The site posed a problem of mixed chemistry. It combined hydrophobic leucine, methionine and aromatic side chains with charged arginines, polar glutamines and strand backbone available for hydrogen bonding. A partner had to cover the nonpolar surface without burying polar groups unsatisfied. The target was a Cardinium protein containing a type I restriction enzyme R protein N-terminal domain, and the binder was a 94-residue minibinder.

Target sequence: MMQLTLPSFDYKTKQVLNKTYILDLVRKKYVLLTPEEWVRQHMLHYLIHYRSYPKGLCCLEKRIYNGMRYYRPDIMLCDKSGVTKMVVECKAPYIKLTHKTLGQMMQYNRQLMVNYLVVTNGITHFCWQWEQDLGCFQAINYIPIYQTCAMAR

Starting binder sequence: MRYTITLEAKGKRRTASVLLQNGLLAALFSGKDISGYYLAVIEDVDTGEFYFYAYTDDSDDDLADNFTQTQDSDTSLTVTDPDGNEYRFTLTEE

Co-folded model of the target and the binder:
Amino acid sequence: MMQLTLPSFDYKTKQVLNKTYILDLVRKKYVLLTPEEWVRQHMLHYLIHYRSYPKGLCCLEKRIYNGMRYYRPDIMLCDKSGVTKMVVECKAPYIKLTHKTLGQMMQYNRQLMVNYLVVTNGITHFCWQWEQDLGCFQAINYIPIYQTCAMAR
Amino acid sequence: MRYTITLEAKGKRRTASVLLQNGLLAALFSGKDISGYYLAVIEDVDTGEFYFYAYTDDSDDDLADNFTQTQDSDTSLTVTDPDGNEYRFTLTEE
């Protein structure tokens, strides 16, 4: 698997019928290991162990309504009241994050009331914080710790 | 390096702080209380080209083709919606 710019961890894999599966840290089941799944599991590890996000507040494959259509982000981070505070979109490491990619991610997230938006291929990371007084996302070069994210207004 | 993209439209001004990442500067403005559009602008700093996207609450379609787009310089893009409203984006290094 491709080397990422995210911290390595003691991931668990198994082989089933010549296919490799990786243990999903949140759902606690083995899923097919793809290049995108490799990025997603590294992001989950980073969020949980380096940024203090509780596993129980990491939601995968949950549908949300963006004002027009249902949308299913890769990772959603919620506060203890169930409010979505951060959305993370993961791409395979060989996918270059272009202006078209960013435009599409902005489209899907235009009506979400999230405080943080992250787009990553595991190598390059775009991070934004919502600024209510300015009516826009501000670029940031870090992912907040859970306490900060959960308290964001 | 830190940059600012400023949106001026309909007598209002909004600013977004942006970081250069992978050759791109990107801002998303929720202009619902300004214009009724969500506006994204992205500059490729290697080419100097601006890319513009526009959305509303009522459609999943990218509406950028309905705007007249004029790139005034490597630091300025002006777009005009179908109603004739102008939106000026200005990039400044801070």
């Amino acid at each position: 698997m491709m080397q990422l710019t995210l911290p390595s961890f003691d991931y668990k894999t198994k082989q089933v019928l010549n296919k490799t599966y990786i243990l999903d840290l949140v759902r606690k089941k083995y899923v097919l290991l793809t290049p995108e799944e490799w990025v997603r599991q590294h992001m989950l590890h980073y969020l949980i162990h380096y940024r203090s996000y509780p596993k129980g507040l990491c939601c995968l494959e949950k549908r949300i309504y963006n004002g027009m259509r249902y949308y299913r982000p890769d990772i959603m981070l919620c506060d203890k009241s169930g409010v979505t505070k951060m959305v993370v979109e993961c791409k395979a490491p060989y996918i270059k994050l272009t202006h078209k990619t960013l435009g599409q991610m902005m489209q899907y997230n235009r009506q979400l009331m999230v405080n943080y938006l992250v787009v990553t291929n595991g190598i390059t990371h775009f991070c934004w914080q919502w600024e209510q007084d300015l009516g826009c996302f501000q670029a940031i070069n870090y992912i907040p710790i859970y306490q900060t994210c959960a308290m964001a207004r | 390096m830190r940059y600012t993209i400023t949106l001026e439209a309909k007598g209002k001004r909004r600013t977004a702080s942006v970081l250069l990442q992978n050759g791109l500067l990107a801002a998303l403005f929720s202009g619902k209380d300004i214009s009724g559009y969500y506006l994204a602008v992205i500059e490729d700093v290697d080419t100097g080209e601006f890319y513009f996207y526009a959305y509303t609450d009522d459609s999943d379609d990218d509406l950028a083709d309905n705007f007249t787009q004029t790139q005034d310089s490597d630091t300025s893009l002006t777009v005009t919606d179908p109603d004739g409203n102008e939106y000026r984006f200005t990039l400044t290094e801070e």

All structures and outcomes described here were predicted by a model, and none was measured in an experiment. Every replacement was made in the binder, and each variant was compared with the baseline, the best design up to that point.

## Variant 1: Ile42 and Asp60

With threonine in place of Ile42 and tryptophan in place of Asp60, the design ranked far worse. In the baseline, Ile42 rested against the target's His99 and Leu102, while Asp60, in a loop, formed salt bridges with the target's Arg69 and Arg110. The variant could not be placed reliably on the target. Lost hydrophobic surface or lost charge pairing could each have been responsible.

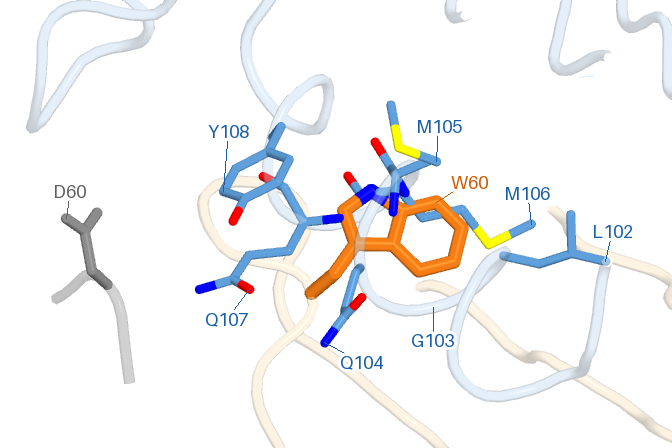
Tryptophan in place of Asp60, overlaid on the earlier design's pose near target residues Leu102 to Tyr108, with the old side chain gray, the new one orange and the target blue. Each close-up shows one of several predicted models, with close polar atoms joined by dashes; a bond that most other predictions lack is treated as absent in the text.

## Variant 2: Arg14 and Ala40

Asparagine in place of Arg14, together with arginine in place of Ala40, was predicted to be severely damaging. Arg14 had only grazed the target's Leu134, whereas Ala40 lay against the target's helical Met106. No dependable pose emerged. A long, charged side chain in an alanine-sized space was the likelier problem, although its effect was not isolated.

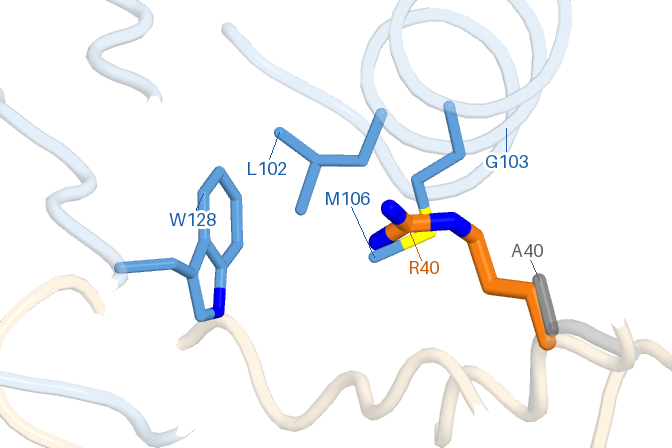
Arginine in place of Ala40, overlaid on the earlier design's pose beside the target's Leu102, Gly103, Met106 and Trp128.

## Variant 3: Ala16

The calculation strongly disfavored aspartate in place of Ala16. The alanine sat on the binder's second strand against the target's Cys136, next to where binder Ser17 paired its backbone with the target's Ala139. The variant's position on the target was uncertain. A carboxylate is costly to strip of water and suits strands poorly, so it may have disturbed this pairing.

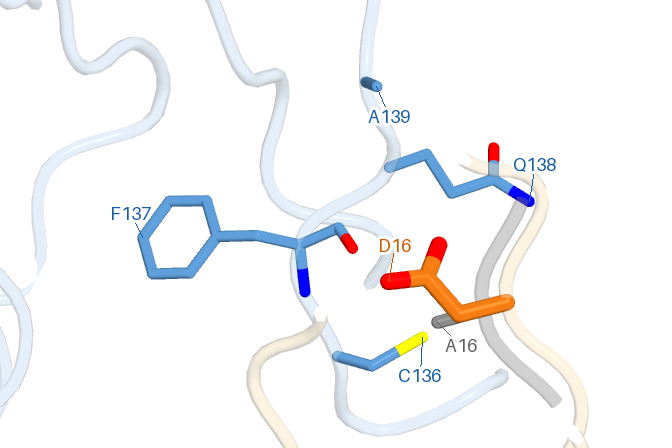
Aspartate in place of Ala16, with the target's Cys136, Phe137, Gln138 and Ala139.

## Variant 4: Tyr51

Asparagine in place of Tyr51 scored below the baseline. The tyrosine projected from the fifth strand onto His99 of the target helix. The model gave no trustworthy arrangement for the variant, but a short amide probably could not cover the histidine as a broad aromatic ring had.

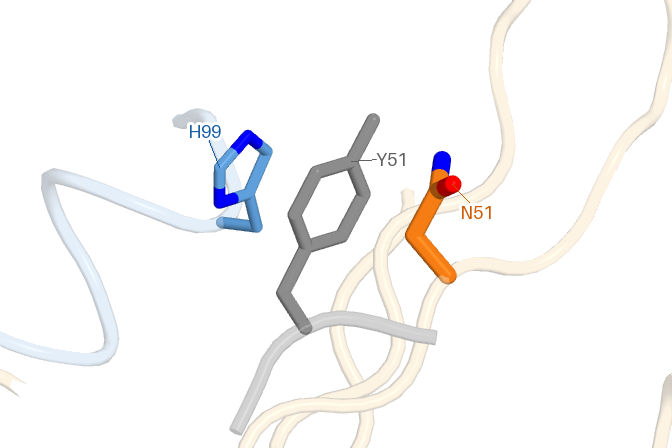
Asparagine in place of Tyr51, overlaid on the earlier design's pose beside the target's His99.

## Variant 5: Tyr38

The design ranked worse with glutamine in place of Tyr38. This fourth-strand tyrosine had lain against the target's Arg110, and aromatic rings make good partners for arginine's flat, charged end and aliphatic stem. Glutamine's contacts could not be established, though its smaller, more flexible side chain presumably offered less support.

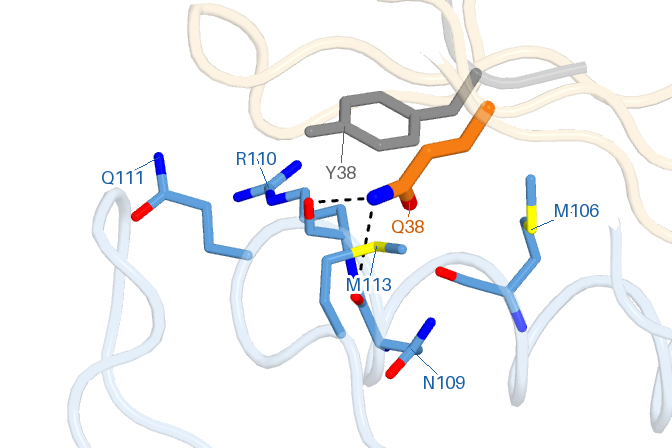
Glutamine in place of Tyr38, with the target's Met106, Asn109, Arg110, Gln111 and Met113.

## Variant 6: Arg14 and Leu28

A variant carrying tryptophan in place of Arg14 and valine in place of Leu28 scored far below the baseline. Arg14 had been marginal to the interface. Leu28, on the third strand, touched the target's Met106 and Phe137 and paired its backbone with that phenylalanine. The resulting complex was poorly defined. Valine may have been too short to bridge the target's helix and strand, but the bulky tryptophan could also have contributed.

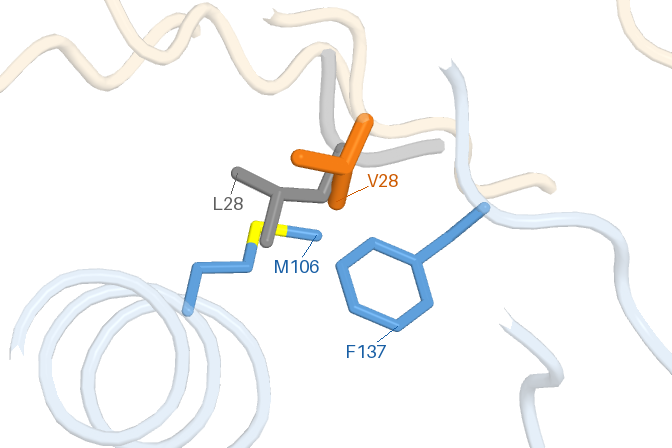
Valine in place of Leu28, with the target's Met106 and Phe137.

## Variant 7: Ala26 and Leu28

Leucine in place of Ala26, combined with alanine in place of Leu28, was heavily disfavored. Ala26 had lightly brushed the target's Leu102, Met106 and Trp128, so the pair moved hydrophobic bulk along the third strand, away from the target's Phe137. No convincing pose remained. The shift may have crowded one spot, left a hollow at the other, or both.

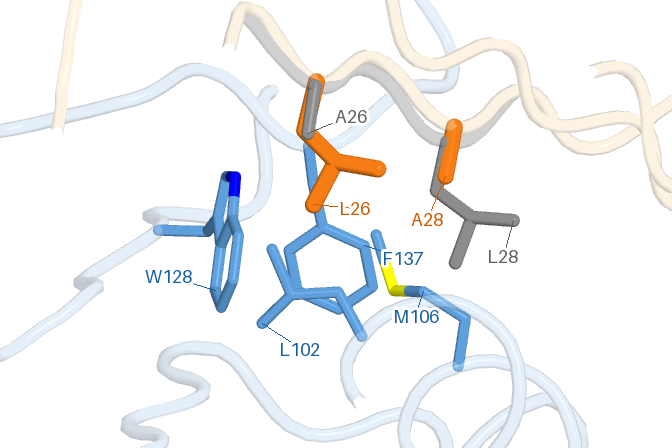
Leucine in place of Ala26 and alanine in place of Leu28, with the target's Leu102, Met106, Trp128 and Phe137.

## Variant 8: Tyr38

Glycine in place of Tyr38 was predicted to be highly damaging. It removed the whole side chain that had met the target's Arg110, and the model could not settle on a complex. The penalty exceeded that for glutamine, plausibly because glycine left no surface to pack and also tends to destabilize strands.

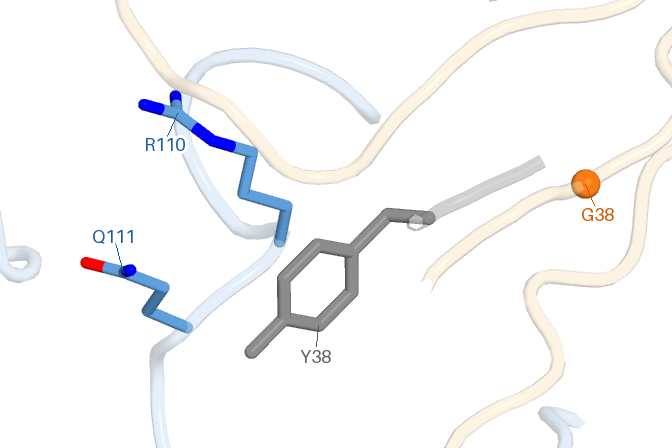
Glycine in place of Tyr38, overlaid on the earlier design's pose near the target's Arg110 and Gln111.

## Variant 9: Tyr51 and Ser59

Glutamine in place of Tyr51 and alanine in place of Ser59 together ranked far worse. Tyr51 had covered the target's His99, and Ser59 had hydrogen-bonded to the target's Arg110 through its backbone, which alanine could in principle still do. With the pose unresolved, suspicion fell on the missing ring, though serine might also have helped shape its loop.

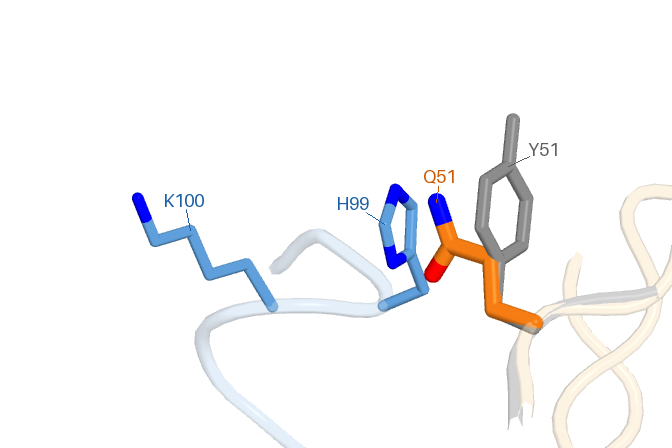
Glutamine in place of Tyr51, overlaid on the earlier design's pose near the target's His99 and Lys100.

## Variant 10: Tyr51

With serine in place of Tyr51, the score fell far below the baseline's. Serine retained a hydroxyl but lacked the ring that had reached the target's His99, and no reliable placement was found. Alongside the milder loss with asparagine, this suggested that the position needed size and packing surface more than a hydrogen-bonding group.

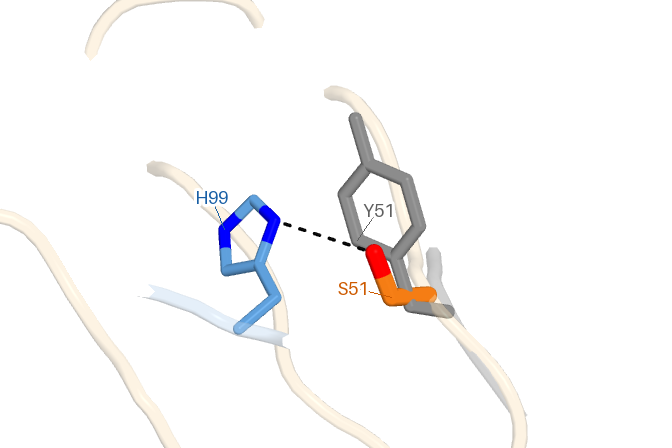
Serine in place of Tyr51, with the target's His99.

## Variant 11: Tyr55 and Asp60

The calculation sharply disfavored leucine in place of Tyr55 with glycine in place of Asp60. Tyr55 had hydrogen-bonded to the backbone of the target's Gly103 and leaned on its Gln107 and Arg110. Asp60 had supplied negative charge to the target's Arg69 and Arg110. Neither new side chain could provide those polar interactions, which might explain the indeterminate pose, but their separate costs remained unknown.

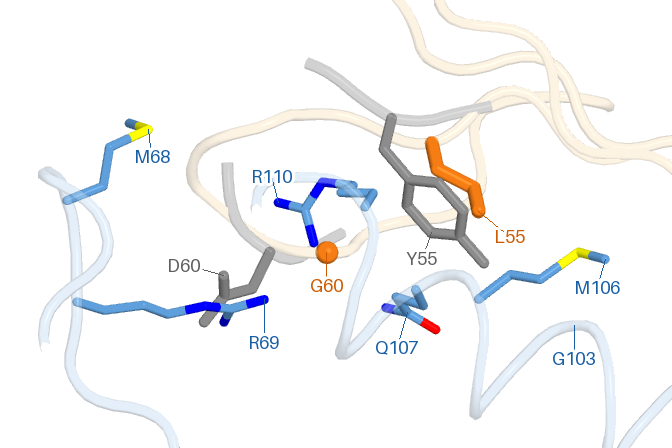
Leucine in place of Tyr55 and glycine in place of Asp60, with the target's Met68, Arg69, Gly103, Met106, Gln107 and Arg110.

## Variant 12: Ile42

Tyrosine in place of Ile42 ranked much worse. Isoleucine had fitted against the target's His99 and Leu102, and the variant yielded no credible complex. Although tyrosines served elsewhere on this binder face, the position apparently called for a particular aliphatic shape that a long, rigid ring could not match.

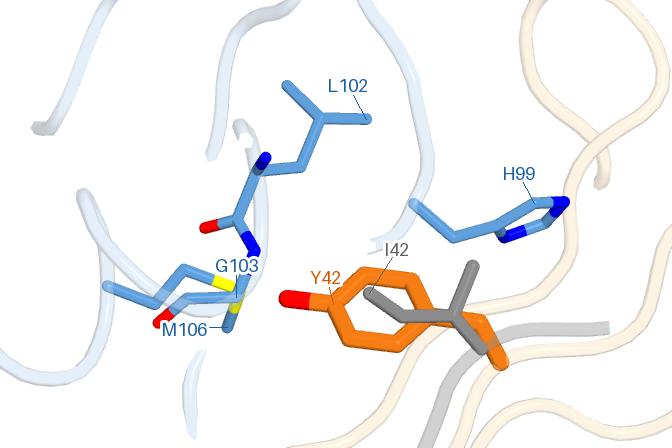
Tyrosine in place of Ile42, with the target's His99, Leu102, Gly103 and Met106.

## Variant 13: Tyr38 and Tyr55

Phenylalanine in place of Tyr38, paired with threonine in place of Tyr55, scored below the baseline. Both tyrosines had contacted the target's Arg110, and the variant's arrangement was unclear. Position 38 lost only a hydroxyl, while position 55 lost its ring and probably its reach to the target's Gly103. The latter looked more costly, but the pairing prevented a firm assignment.

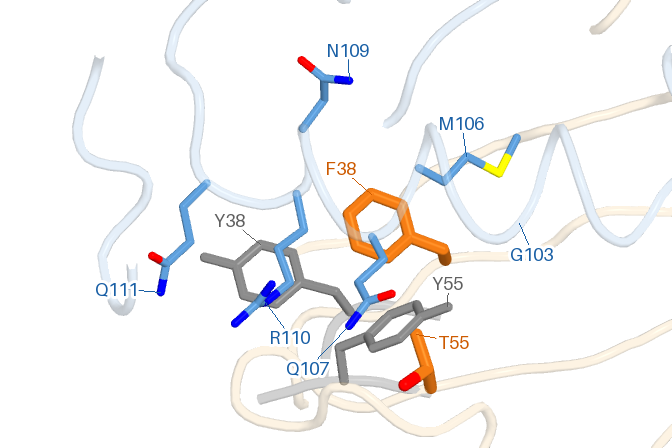
Phenylalanine in place of Tyr38 and threonine in place of Tyr55, overlaid on the earlier design's pose near the target's Gly103, Met106, Gln107 and Arg110.

## Variant 14: Leu19 and Gln21

Isoleucine in place of Leu19, along with lysine in place of Gln21, was predicted to be advantageous, and the variant became the baseline. Both lay in the loop between the second and third strands. Ile19 kept leucine's contacts with the target's Ala139, Ile140 and Asn141. Lys21 preserved glutamine's packing against the target's Phe126 and its hydrogen bond to the His125 backbone, while adding contact with Thr124 and a hydrogen bond to Asn141.

Binder Ser17 also gained a side-chain hydrogen bond to the target's Gln138. Lysine's longer reach offered a plausible explanation for the improvement, though isoleucine might have helped position the loop.

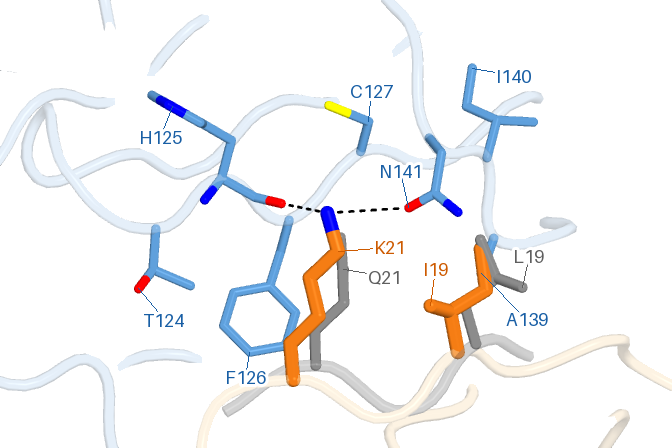
Isoleucine in place of Leu19 and lysine in place of Gln21, with the target's Thr124 to Cys127 and Ala139 to Asn141.

## Variant 15: Asn22

Aspartate in place of Asn22 ranked far better and was carried forward, joining Ile19 and Lys21 in the baseline. Asparagine had simply rested against the target's Thr124. Aspartate kept that contact and added a hydrogen bond to it, a role well suited to a carboxylate, which is a strong acceptor.

Elsewhere, binder Leu24 and Ala26 came against the target's Leu102, and binder Ala40 against its Gly103. Binder Tyr53 and Tyr55 lost hydrogen bonds to the backbone of the target's His99 and Gly103, respectively. The gain may therefore have reflected a reseating of the binder as well as a better anchored loop.

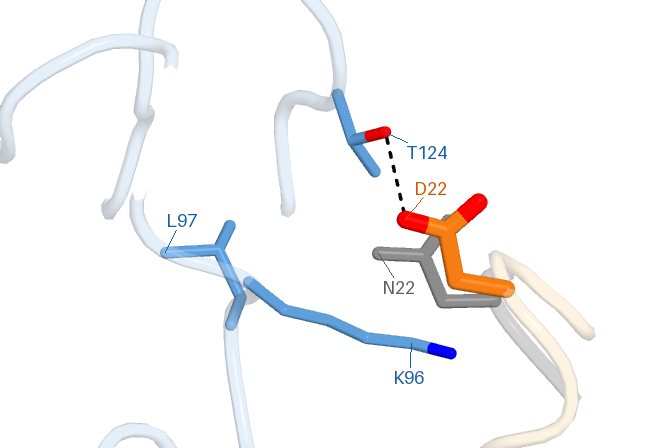
Aspartate in place of Asn22, with the target's Lys96, Leu97 and Thr124.

## Variant 16: Leu28 and Ile42

Phenylalanine in place of Leu28 and valine in place of Ile42 scored far below the new baseline, and neither was kept. Phe28 retained leucine's contacts with the target's Met106, Trp128 and Phe137, including the backbone pairing, and also reached Leu102 and Met105. Val42 still touched the target's His99 and Leu102.

However, binder Ser17 lost its side-chain hydrogen bond to the target's Gln138, and binder Ala40 and Tyr53 no longer packed against the target's Gly103 and Lys100, respectively. The larger ring may have wedged the surfaces apart, or valine may have filled its space less well. Touching more of the target locally did not ensure a better overall fit.

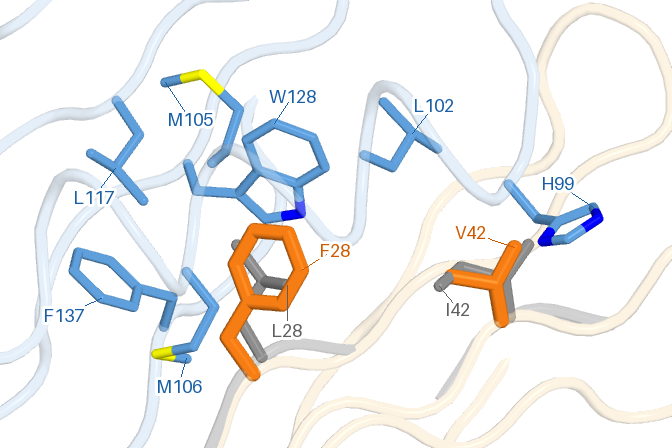
Phenylalanine in place of Leu28 and valine in place of Ile42, with the target's His99, Leu102, Met105, Met106, Trp128 and Phe137.

## Variant 17: Ala16

Serine in place of Ala16 was predicted to be tolerated, ranking about level with the baseline, which stayed unchanged. Alanine had by then only skimmed the target's Cys136, Phe137 and Gln138. Serine formed a hydrogen bond to the Phe137 backbone, perhaps just repaying the cost of removing water from its hydroxyl. Given aspartate's result on the starting design, the position seemed to suit small, uncharged residues.

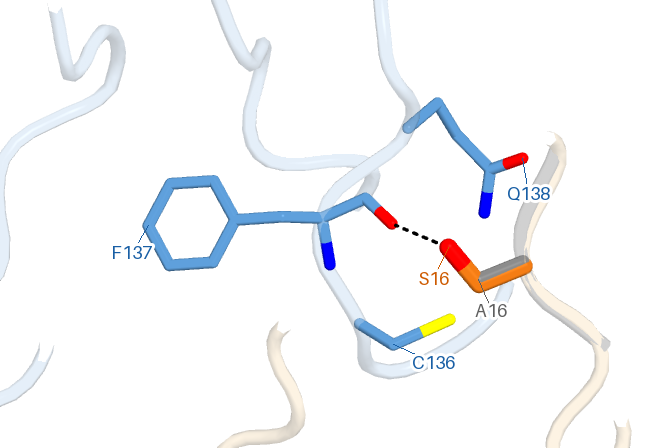
Serine in place of Ala16, with the target's Cys136, Phe137 and Gln138.

## What the target asked of a binder

The best design was variant 15, carrying Ile19, Lys21 and Asp22. It ranked far better than the starting design, and its interface was predicted with confidence.

Final binder sequence: MRYTITLEAKGKRRTASVILKDGLLAALFSGKDISGYYLAVIEDVDTGEFYFYAYTDDSDDDLADNFTQTQDSDTSLTVTDPDGNEYRFTLTEE

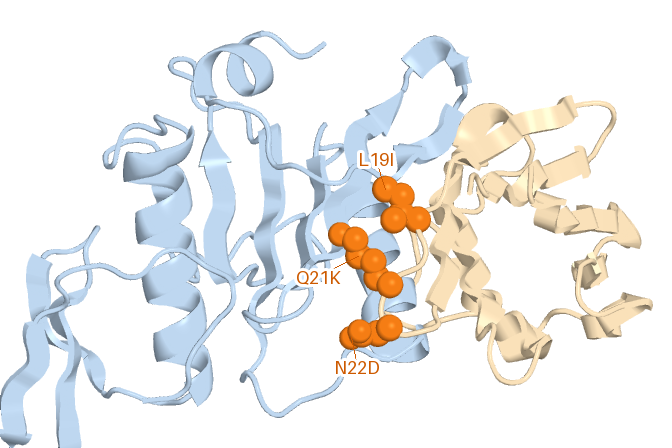
The whole final complex, with the target pale blue, the binder pale orange and the side chains that differ from the start as orange spheres.

The predictions favored a binder that paired its backbone with the target's Gly135, Phe137 and Ala139, through Ser30, Leu28 and Ser17, while covering the adjacent helix. The binder's hydrophobic center comprised Leu24, small alanines at 26 and 40, Leu28 and Ile42, facing the target's Leu102, Gly103, Met106 and Trp128. Aromatic rings were preferred at binder position 51, against the target's His99, and at 38, against its Arg110. Binder Tyr53 and Tyr55 completed that face, and Asp60 supplied a salt bridge to the target's Arg69.

The gains came from the binder loop facing the target's Thr124 and Asn141. There the calculation favored isoleucine at 19 together with lysine at 21 and, most clearly, aspartate at 22.

Single replacements argued against aspartate at binder position 16, tyrosine at 42, and smaller nonaromatic residues at 38 or 51. Paired replacements gave less certain warnings against resizing Leu28, putting arginine at 40, or giving up Tyr55 or Asp60. Overall, the predictions favored preserving the close fit of the center and refining polar contacts at its rim.